The surface to cover here is one face of a helix on the target, together with the strand end and loops beside it. It offers aromatic rings, basic side chains and some exposed backbone. The target is the large ribosomal subunit protein bL9 from Bacillota, which is part of the ribosome's large subunit.

Target sequence: MKVILLKDVKGTGKKGEVKEVAEGYARNFLIPRKMAVAATQGNMNALKDQKQREQRRKEEERKEAEALAEKLNKMKVSISMKLGKDGRTFGSITSKQISEILKKQHQMNVDKRKIQLDQPIRSLGVTKVPVKLHPEVTATLAVHVVEE

The binder is a minibinder of 88 residues, and its second and third helices do the touching.

Starting binder sequence: SLEDLSVDELIAEKRRVMRETEALADRILAAAIETGDEELLEEYRDLRRFLENIRRNRTGSAAGLRDDIRSVRQAYRQHEIILEEARQ

Structure prediction before any mutation:
Amino acid sequence: MKVILLKDVKGTGKKGEVKEVAEGYARNFLIPRKMAVAATQGNMNALKDQKQREQRRKEEERKEAEALAEKLNKMKVSISMKLGKDGRTFGSITSKQISEILKKQHQMNVDKRKIQLDQPIRSLGVTKVPVKLHPEVTATLAVHVVEE
Amino acid sequence: SLEDLSVDELIAEKRRVMRETEALADRILAAAIETGDEELLEEYRDLRRFLENIRRNRTGSAAGLRDDIRSVRQAYRQHEIILEEARQ
Repeated sequence: MKVILLKDVKGTGKKGEVKEVAEGYARNFLIPRKMAVAATQGNMNALKDQKQREQRRKEEERKEAEALAEKLNKMKVSISMKLGKDGRTFGSITSKQISEILKKQHQMNVDKRKIQLDQPIRSLGVTKVPVKLHPEVTATLAVHVVEE
Repeated sequence: SLEDLSVDELIAEKRRVMRETEALADRILAAAIETGDEELLEEYRDLRRFLENIRRNRTGSAAGLRDDIRSVRQAYRQHEIILEEARQ
């Protein structure tokens, strides 16, 4: 008989899967322990609706990430840096500082952990920094470091 | 294949899988006692209850016997994994 798994069942399948199992196993073990329900049309429709809602939510998240990436790709972030008497930079620019500037000056909440900066920026000029907004969406942020 | 077995062969196979699964239940009980694991003890009780229900099936049909055998095999596979993970 077909059943919908309500939780992971070792050796049978994962929560939310529809599996064909022996009728005795379903009726005498899985269903009484609330590990599965019969795959009735009503239960199949409820499962379908839940999966559609989850897929729609994931698509909305991806679309939001794409919209943010479009804004970041067009954005110019400018940060001033002091030079010492010998012409070397005072300090460096971190993912935290980039996140703070995006929040304060551009009203964008971008988690610093999504800003893929391998090493702090220690030079003047333009550094293109990848920003991974979603598993399928990466933006490129142009960070312009200028002399104060 | 179970479809290739006579009724007498299916009766013998059901006895065999029942005995193997009862032995697995005994190993689960022993592990539960040794570790004091209450969840593992509950798995033992559920498996014993299931096996008793299958034993009470008094079908003479080949289809009923095949379903009993498949049901016990599926329970065995689940509880074999539970025991293996409990030993880690």

Everything said here about structure or binding is a computed score or model, not a laboratory measurement.

On the target, the helix supplies Glu23, Gly24, Tyr25, Asn28, Phe29 and Arg33. Glu20 and Val21 lie in a strand, and Val9, Lys10, Gly11, Ala22 and Met35 in loops. Each variant below is built on the parent, the best design so far, and replaces it only if it ranks better.

## Gln74Glu

Gln74, on binder helix 3, packs against the target's Val21 and Tyr25, and its side chain hydrogen-bonds to the backbone of Ala22. What happens if its neutral amide becomes a charged acid of similar size?

Result: the variant ranks worse, so the parent stays. The model no longer places residue 74 with confidence. Perhaps a negative charge suits this spot less well than a neutral amide.

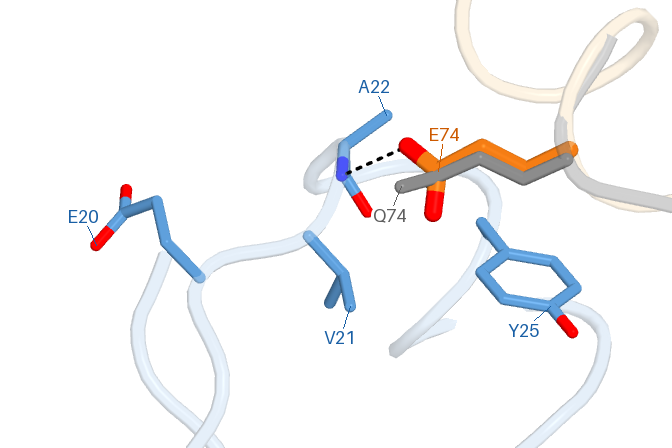
Gln74Glu beside the target's Glu20, Val21, Ala22 and Tyr25, with the old side chain in gray, the new one in orange and the target's residues in blue. Only one of the repeated predictions is pictured each time, with dashes for its possible hydrogen bonds; a bond that most other predictions lack is treated as absent in the text.

## Ser71Val

Ser71, also on helix 3, rests on the target's Gly24 and Tyr25 and hydrogen-bonds to the backbone of both through its side chain. Can valine, similar in size but nonpolar, take its place?

Result: by the model, this variant is far less likely to bind. Val71 has no reliable placement against the target. The likely reason is the missing hydroxyl, since valine's side chain cannot hydrogen-bond.

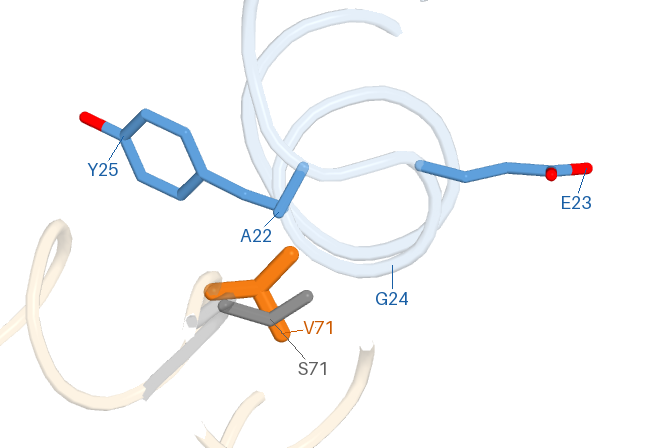
Ser71Val, laid onto the earlier design's pose, near the target's Ala22, Glu23, Gly24 and Tyr25.

## Arg70Ile + Gln78Asp + Ile81Leu

Three helix 3 residues change together. Arg70 only grazes the target's Ala22. Gln78 packs on Lys10 and Phe29 and hydrogen-bonds to Tyr25, while Ile81 packs on Lys10. Does the trio improve this edge?

Result: the predicted effect is strongly negative, and the parent is kept. None of the three new residues settles into a dependable position. Aspartate may be too short to replace glutamine's reach, but the changes cannot be separated.

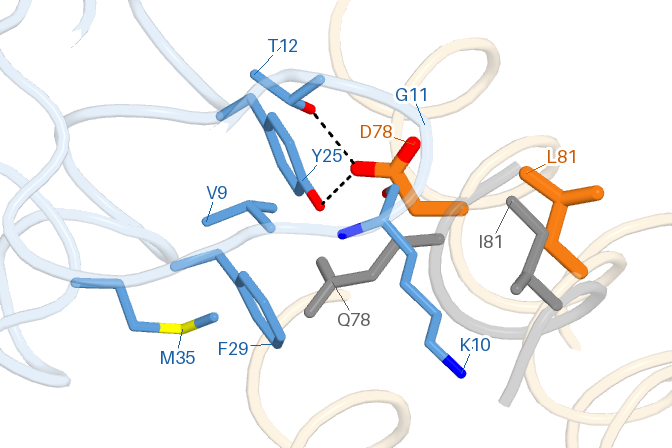
Gln78Asp and Ile81Leu near the target's Val9, Lys10, Tyr25, Phe29 and Met35.

## Phe50Ser

On helix 2, Phe50 lays its ring against the target's Asn28 and Phe29. How much does that ring matter if a small, polar serine replaces it?

Result: a great deal, it seems, because the change is predicted to diminish binding sharply. The model loses its grip on where residue 50 sits. Serine has neither the bulk nor the aromatic surface to cover Phe29, which probably explains the drop.

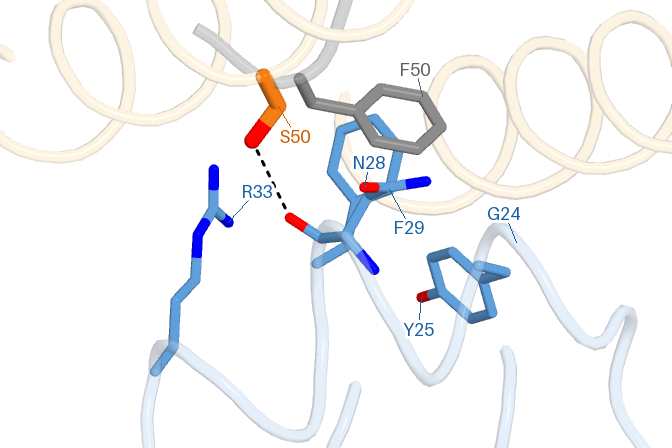
Phe50Ser facing the target's Tyr25, Asn28, Phe29 and Arg33.

## Glu43Gln + Ile81Glu

Glu43, on helix 2, has no steady contact with the target. Ile81 packs on the target's Lys10. Would an acid at 81 pair with that lysine, while 43 gives up its charge?

Result: the pair is expected to hurt badly, and the parent stands. Neither new residue has a trustworthy contact. Opposite charges ought to attract at 81, so the contacts do not explain the fall, and nothing here tells the two changes apart.

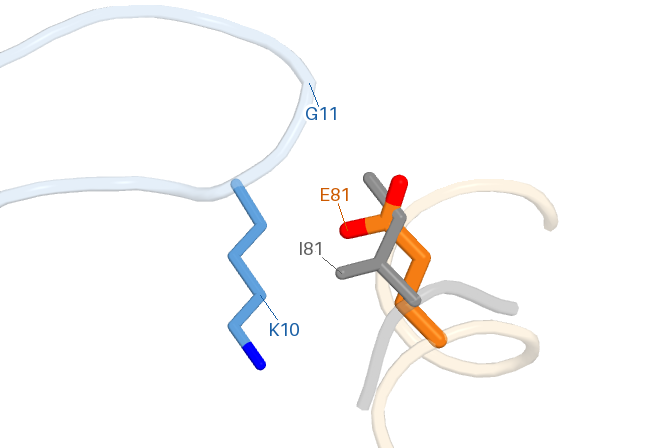
Ile81Glu near the target's Lys10 and Gly11.

## Asp46Glu + Leu47Arg + Arg77Asn

Asp46, on helix 2, packs on the target's Phe29 and Arg33 and forms a salt bridge with Arg33. Its neighbor Leu47 just brushes Phe29. Arg77, on helix 3, packs on Gly11. What do a longer acid, a new base and a lost base do together?

Result: this one ranks far worse. No clear placement emerges for any of the three. One suspicion is that Arg47 adds positive charge close to the target's own Arg33, though the blame cannot be assigned.

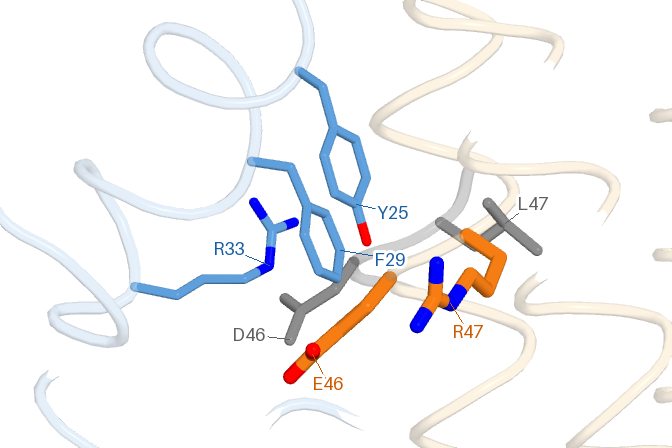
Asp46Glu and Leu47Arg near the target's Tyr25, Phe29 and Arg33.

## Asn53Ile

Asn53 sits one helical turn beyond Phe50 on helix 2 and barely reaches the target's Asn28. Is a branched, nonpolar side chain any better here?

Result: the variant is more likely to bind, by the model, and becomes the parent. Ile53 now packs on Asn28, and Phe50 gains contact with the target's Tyr25. Isoleucine's larger nonpolar surface probably fills the edge of this patch better.

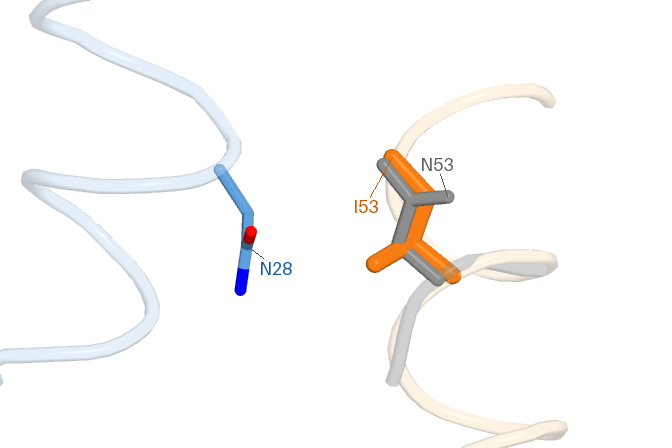
Asn53Ile beside the target's Asn28.

## Asp46Glu + Phe50Tyr + Arg77Lys

In the new parent, Asp46 packs on the target's Phe29 and Arg33, keeps its salt bridge with Arg33, and also hydrogen-bonds to that residue through its own backbone. Phe50 covers Tyr25, Asn28 and Phe29, and Arg77 packs on Gly11. Each change is conservative, so do they pass quietly?

Result: no, the predicted effect is negative and large. The model cannot fix the new side chains on the target. Tyrosine's added hydroxyl may sit poorly where phenylalanine is well packed, but the change at 50 is not tested alone.

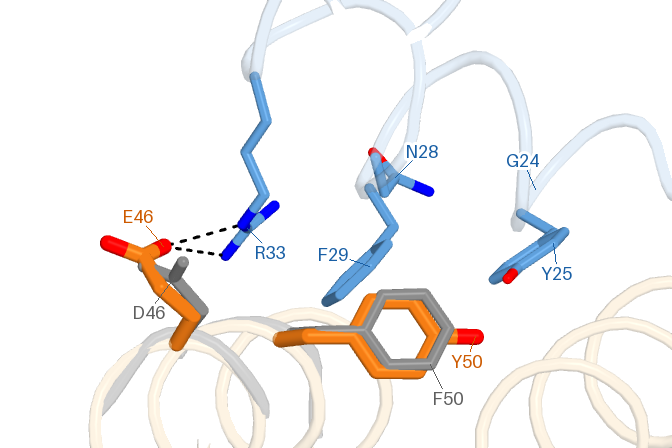
Asp46Glu and Phe50Tyr near the target's Tyr25, Asn28, Phe29 and Arg33.

## Asp67Ala + Glu85Tyr

These two acids lie on helix 3. Asp67 packs on the target's Glu23 and hydrogen-bonds through its side chain to the backbone of Glu23 and Gly24. Glu85 packs on Lys10 and forms a salt bridge with it. Can the binder spare both?

Result: the double change is expected to hurt a lot, so the parent remains. Confident contacts vanish at both positions. Alanine cannot make those hydrogen bonds and tyrosine cannot supply the negative charge, a plausible joint cause.

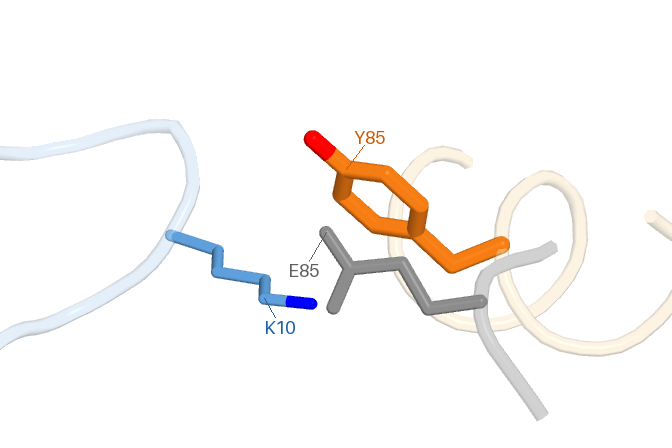
Glu85Tyr near the target's Lys10.

## Asp46Glu

Here the change at 46 stands alone. Asp46 still packs on the target's Phe29 and Arg33, with a salt bridge and a backbone hydrogen bond to Arg33. Does one extra carbon in the side chain matter?

Result: hardly, since the variant ranks about level with the parent, which is retained. Glu46 packs on Arg33 without the salt bridge, while the binder's Glu43 forms one with Arg33 instead, and the binder's Arg49 no longer crowds that like charge. The handover may explain the near-tie.

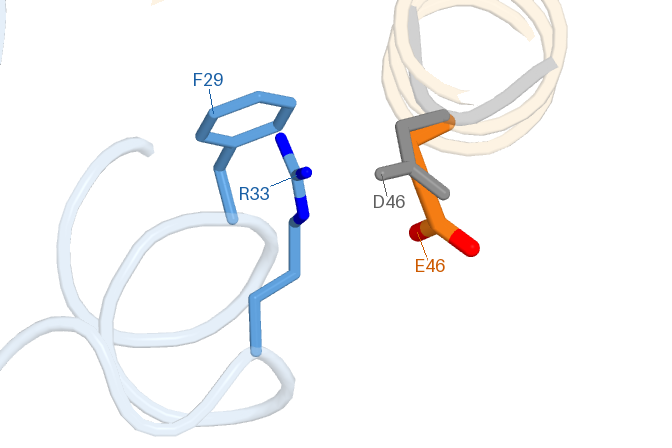
Asp46Glu beside the target's Phe29 and Arg33.

## Asp46Ala + Ile81Gln + Glu85Asp

Asp46 holds the target's Arg33 and Phe29 as before. Ile81 packs on Lys10, and Glu85 both packs on Lys10 and pairs with its charge. What if all three are trimmed or made more polar?

Result: binding is predicted to diminish greatly. Yet many contacts survive: Ala46 touches Arg33, Gln81 packs on Lys10, Asp85 keeps the salt bridge, and Glu43 pairs with Arg33. Gln78 even adds Val9. Phe50 does lose the target's Tyr25, which may contribute, but the contacts do not fully account for so large a drop.

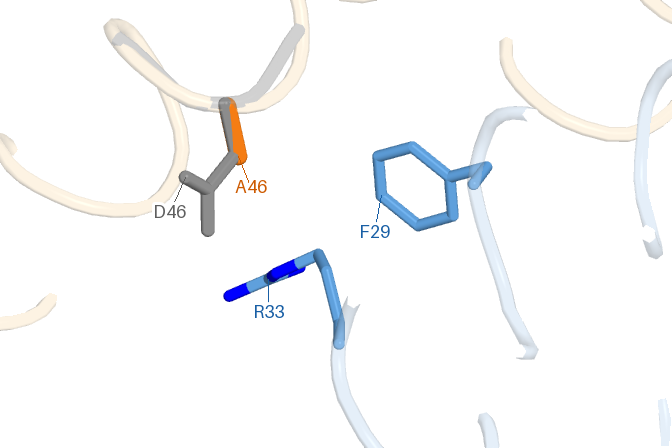
Asp46Ala near the target's Phe29 and Arg33.

## Gln78Met + Ile81Gly

Gln78 packs on the target's Lys10 and Phe29 and hydrogen-bonds to Tyr25. Ile81 packs on Lys10. Would the binder gain by exchanging that hydrogen bond for a nonpolar chain, with almost nothing left at 81?

Result: the variant ranks better and takes over as parent. Met78 now packs on Val9, Lys10, Phe29 and Met35, while Gly81 scarcely meets Lys10. Methionine's nonpolar chain plausibly suits this greasy pocket, although the pair was tested only together.

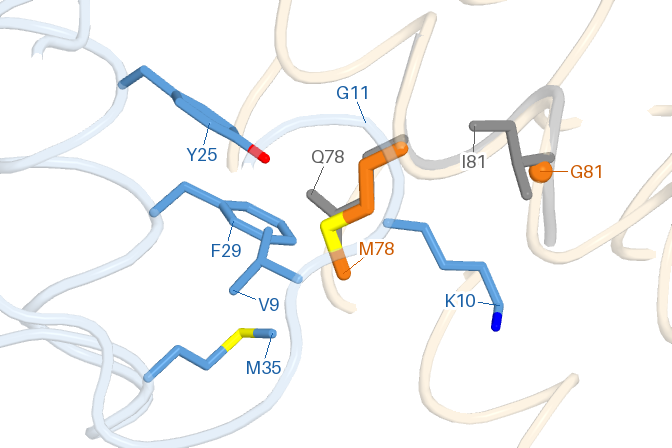
Gln78Met and Ile81Gly near the target's Val9, Lys10, Tyr25, Phe29 and Met35.

## Ala75Gln + Met78Tyr

Ala75 packs on the target's Tyr25. Met78 lies among Val9, Lys10, Phe29 and Met35. Do two larger side chains, both with polar groups, tighten this face?

Result: by the model, the variant is much less likely to bind. Tyr78 touches the same four residues as methionine did, and Gln75 adds Phe29 to Tyr25. Elsewhere, however, Phe50 loses Tyr25 and Arg77 loses Gly11. The added bulk may push neighbors out of place.

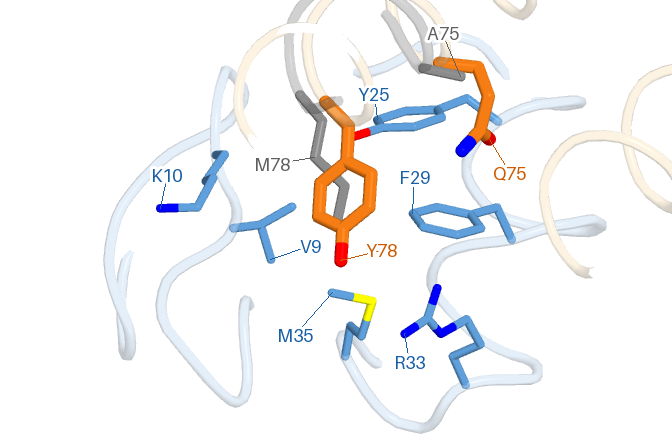
Ala75Gln and Met78Tyr near the target's Val9, Lys10, Tyr25, Phe29 and Met35.

## Asp46Trp + Ser71Asp + Glu85Asp

Asp46 grips the target's Arg33 and packs on Phe29. Ser71 hydrogen-bonds to the backbone of Gly24 and Tyr25, and Glu85 pairs with Lys10. Can a big ring at 46 and two short acids do these jobs?

Result: a steep fall in rank, and the parent holds. The model finds no convincing arrangement for the new residues. Tryptophan has no charge to offer Arg33, one likely cost among three changes.

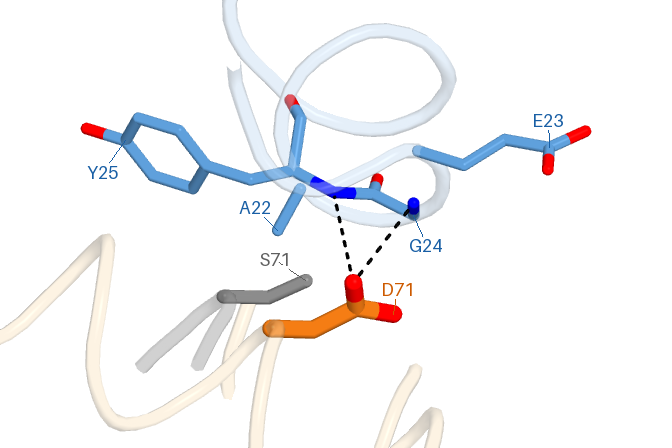
Ser71Asp near the target's Ala22, Glu23, Gly24 and Tyr25.

## Asp46Asn + Ile54Pro + Met78Ala

Asp46 again serves the target's Arg33 and Phe29. Ile54, on helix 2, only skims Asn28. Met78 fills the space among Val9, Lys10, Phe29 and Met35. How does the binder cope with a lost charge, a proline and a shortened side chain?

Result: the combination is predicted to hurt severely. None of the new residues is placed with certainty. Proline disrupts helices, so it may disturb helix 2 itself, but the other two changes could share the blame.

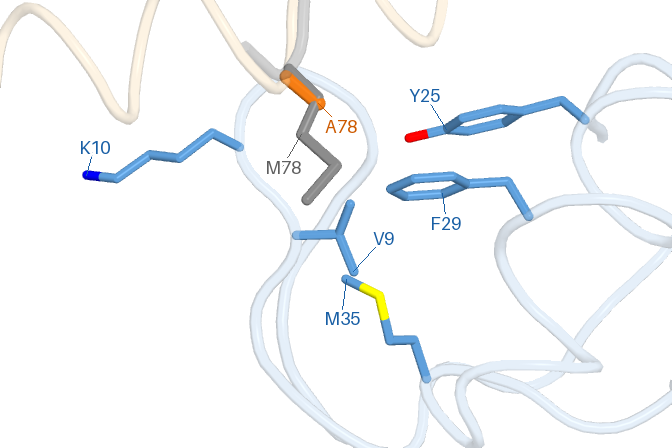
Met78Ala near the target's Val9, Lys10, Tyr25, Phe29 and Met35.

## Gln74Leu + His79Lys + Glu85Asp

Gln74 packs on the target's Val21 and Tyr25 and hydrogen-bonds to the backbone of Ala22. His79 packs on Phe29, and Glu85 pairs with Lys10. Is a greasy residue at 74 welcome, with a lysine at 79 and a shorter acid at 85?

Result: the predicted effect is heavily negative. The modelled contacts at all three positions become unreliable. Leucine's side chain cannot replace the hydrogen bond to Ala22, a probable part of the loss.

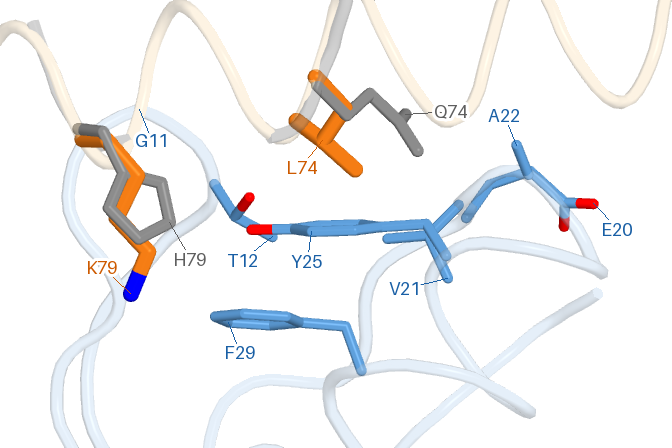
Gln74Leu and His79Lys, laid onto the earlier design's pose, near the target's Val21, Ala22, Tyr25 and Phe29.

## Arg70Gln + Ile82Gln

Arg70 lightly touches the target's Ala22, and Ile82 packs on Lys10. Both lie on helix 3. Does it matter if both become glutamine?

Result: it does, for the variant ranks far below the parent, which stays. No firm contact can be read at either position. Glutamine at 82 swaps a nonpolar surface for a polar one, which may weaken the packing, though 70 changes too.

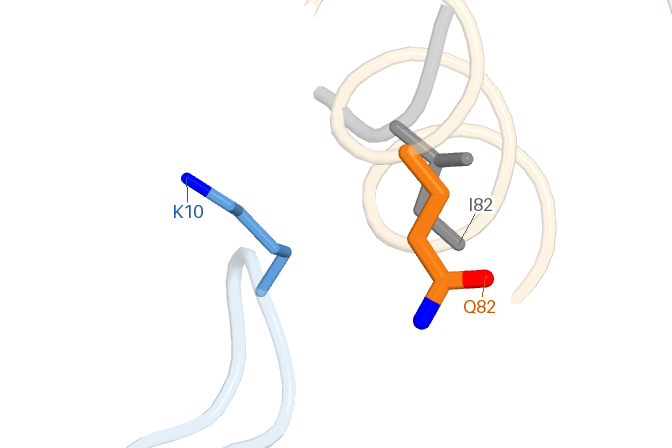
Ile82Gln near the target's Lys10.

## Arg27Glu + Asp46Glu + Met78Phe

Arg27, on helix 1, has no steady contact with the target. Asp46 holds Arg33 and packs on Phe29. Met78 packs on Val9, Lys10, Phe29 and Met35. What does an aromatic ring do at 78, alongside two new glutamates?

Result: the variant is expected to help, and it becomes the parent. Phe78 keeps all four of methionine's neighbors, and Glu46 packs on Arg33. Glu27 still makes no steady contact. Arg77 loses Gly11, and Glu85 stops packing on Lys10. A nonpolar ring plausibly suits the pocket, but the three changes share the credit.

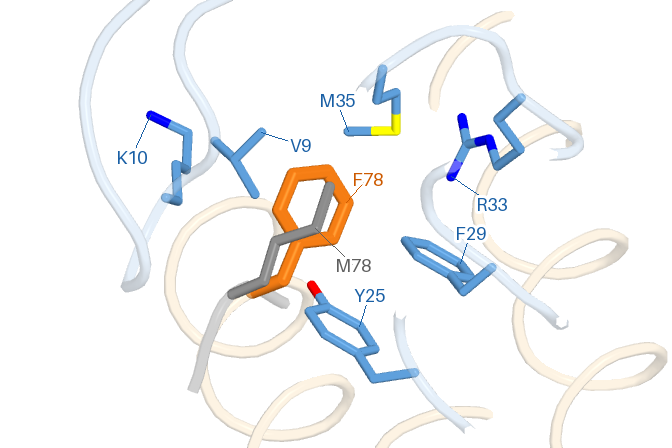
Met78Phe near the target's Val9, Lys10, Tyr25, Phe29 and Met35.

## What this target wants

This last variant is the best design overall, and it ranks far better than the starting one. It carries Arg27Glu, Asp46Glu, Asn53Ile, Gln78Phe and Ile81Gly.

Final binder sequence: SLEDLSVDELIAEKRRVMRETEALADEILAAAIETGDEELLEEYRELRRFLEIIRRNRTGSAAGLRDDIRSVRQAYRFHEGILEEARQ

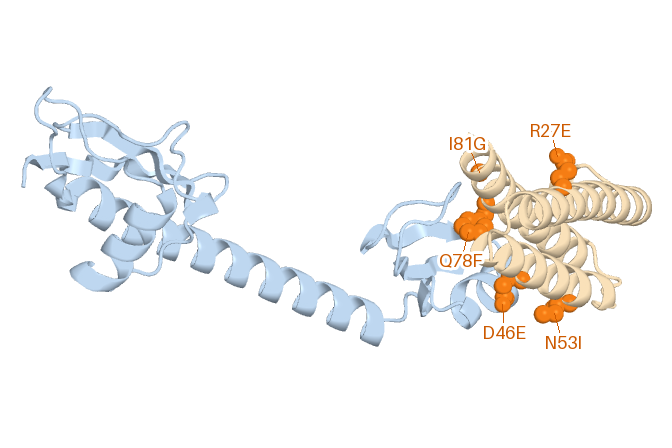
The whole final complex, with the target in pale blue, the binder in pale orange and the side chains that differ from the start as orange spheres.

What do the predictions favor? First, a nonpolar patch against the target's helix. Position 50 wants phenylalanine: serine alone fails, and tyrosine fails in company. Position 53 gains from isoleucine over Asn28. Position 78 favors a large nonpolar side chain, methionine or phenylalanine, near Val9, Lys10, Phe29 and Met35. Aspartate, alanine and tyrosine there all appear in losing combinations.

Second, small or neutral polar side chains that reach the target's exposed backbone. Ser71 is best left alone, and so is Gln74, where even glutamate costs something. Asp67 makes similar bonds, though its loss is tested only together with another change.

Third, acids facing the target's bases. Position 46 tolerates aspartate or glutamate near Arg33, with Glu43 able to form the salt bridge. Glu85 pairs with Lys10, and every variant that alters it ranks far worse, always with other changes alongside.

What should be avoided? Chiefly, stripping hydrogen-bonding groups from 71 and 74 or the ring from 50. Proline within helix 2 and glutamine at 82 are also suspect, though neither is tested alone. Glycine at 81 is accepted beside a nonpolar residue at 78, but its own share remains unknown.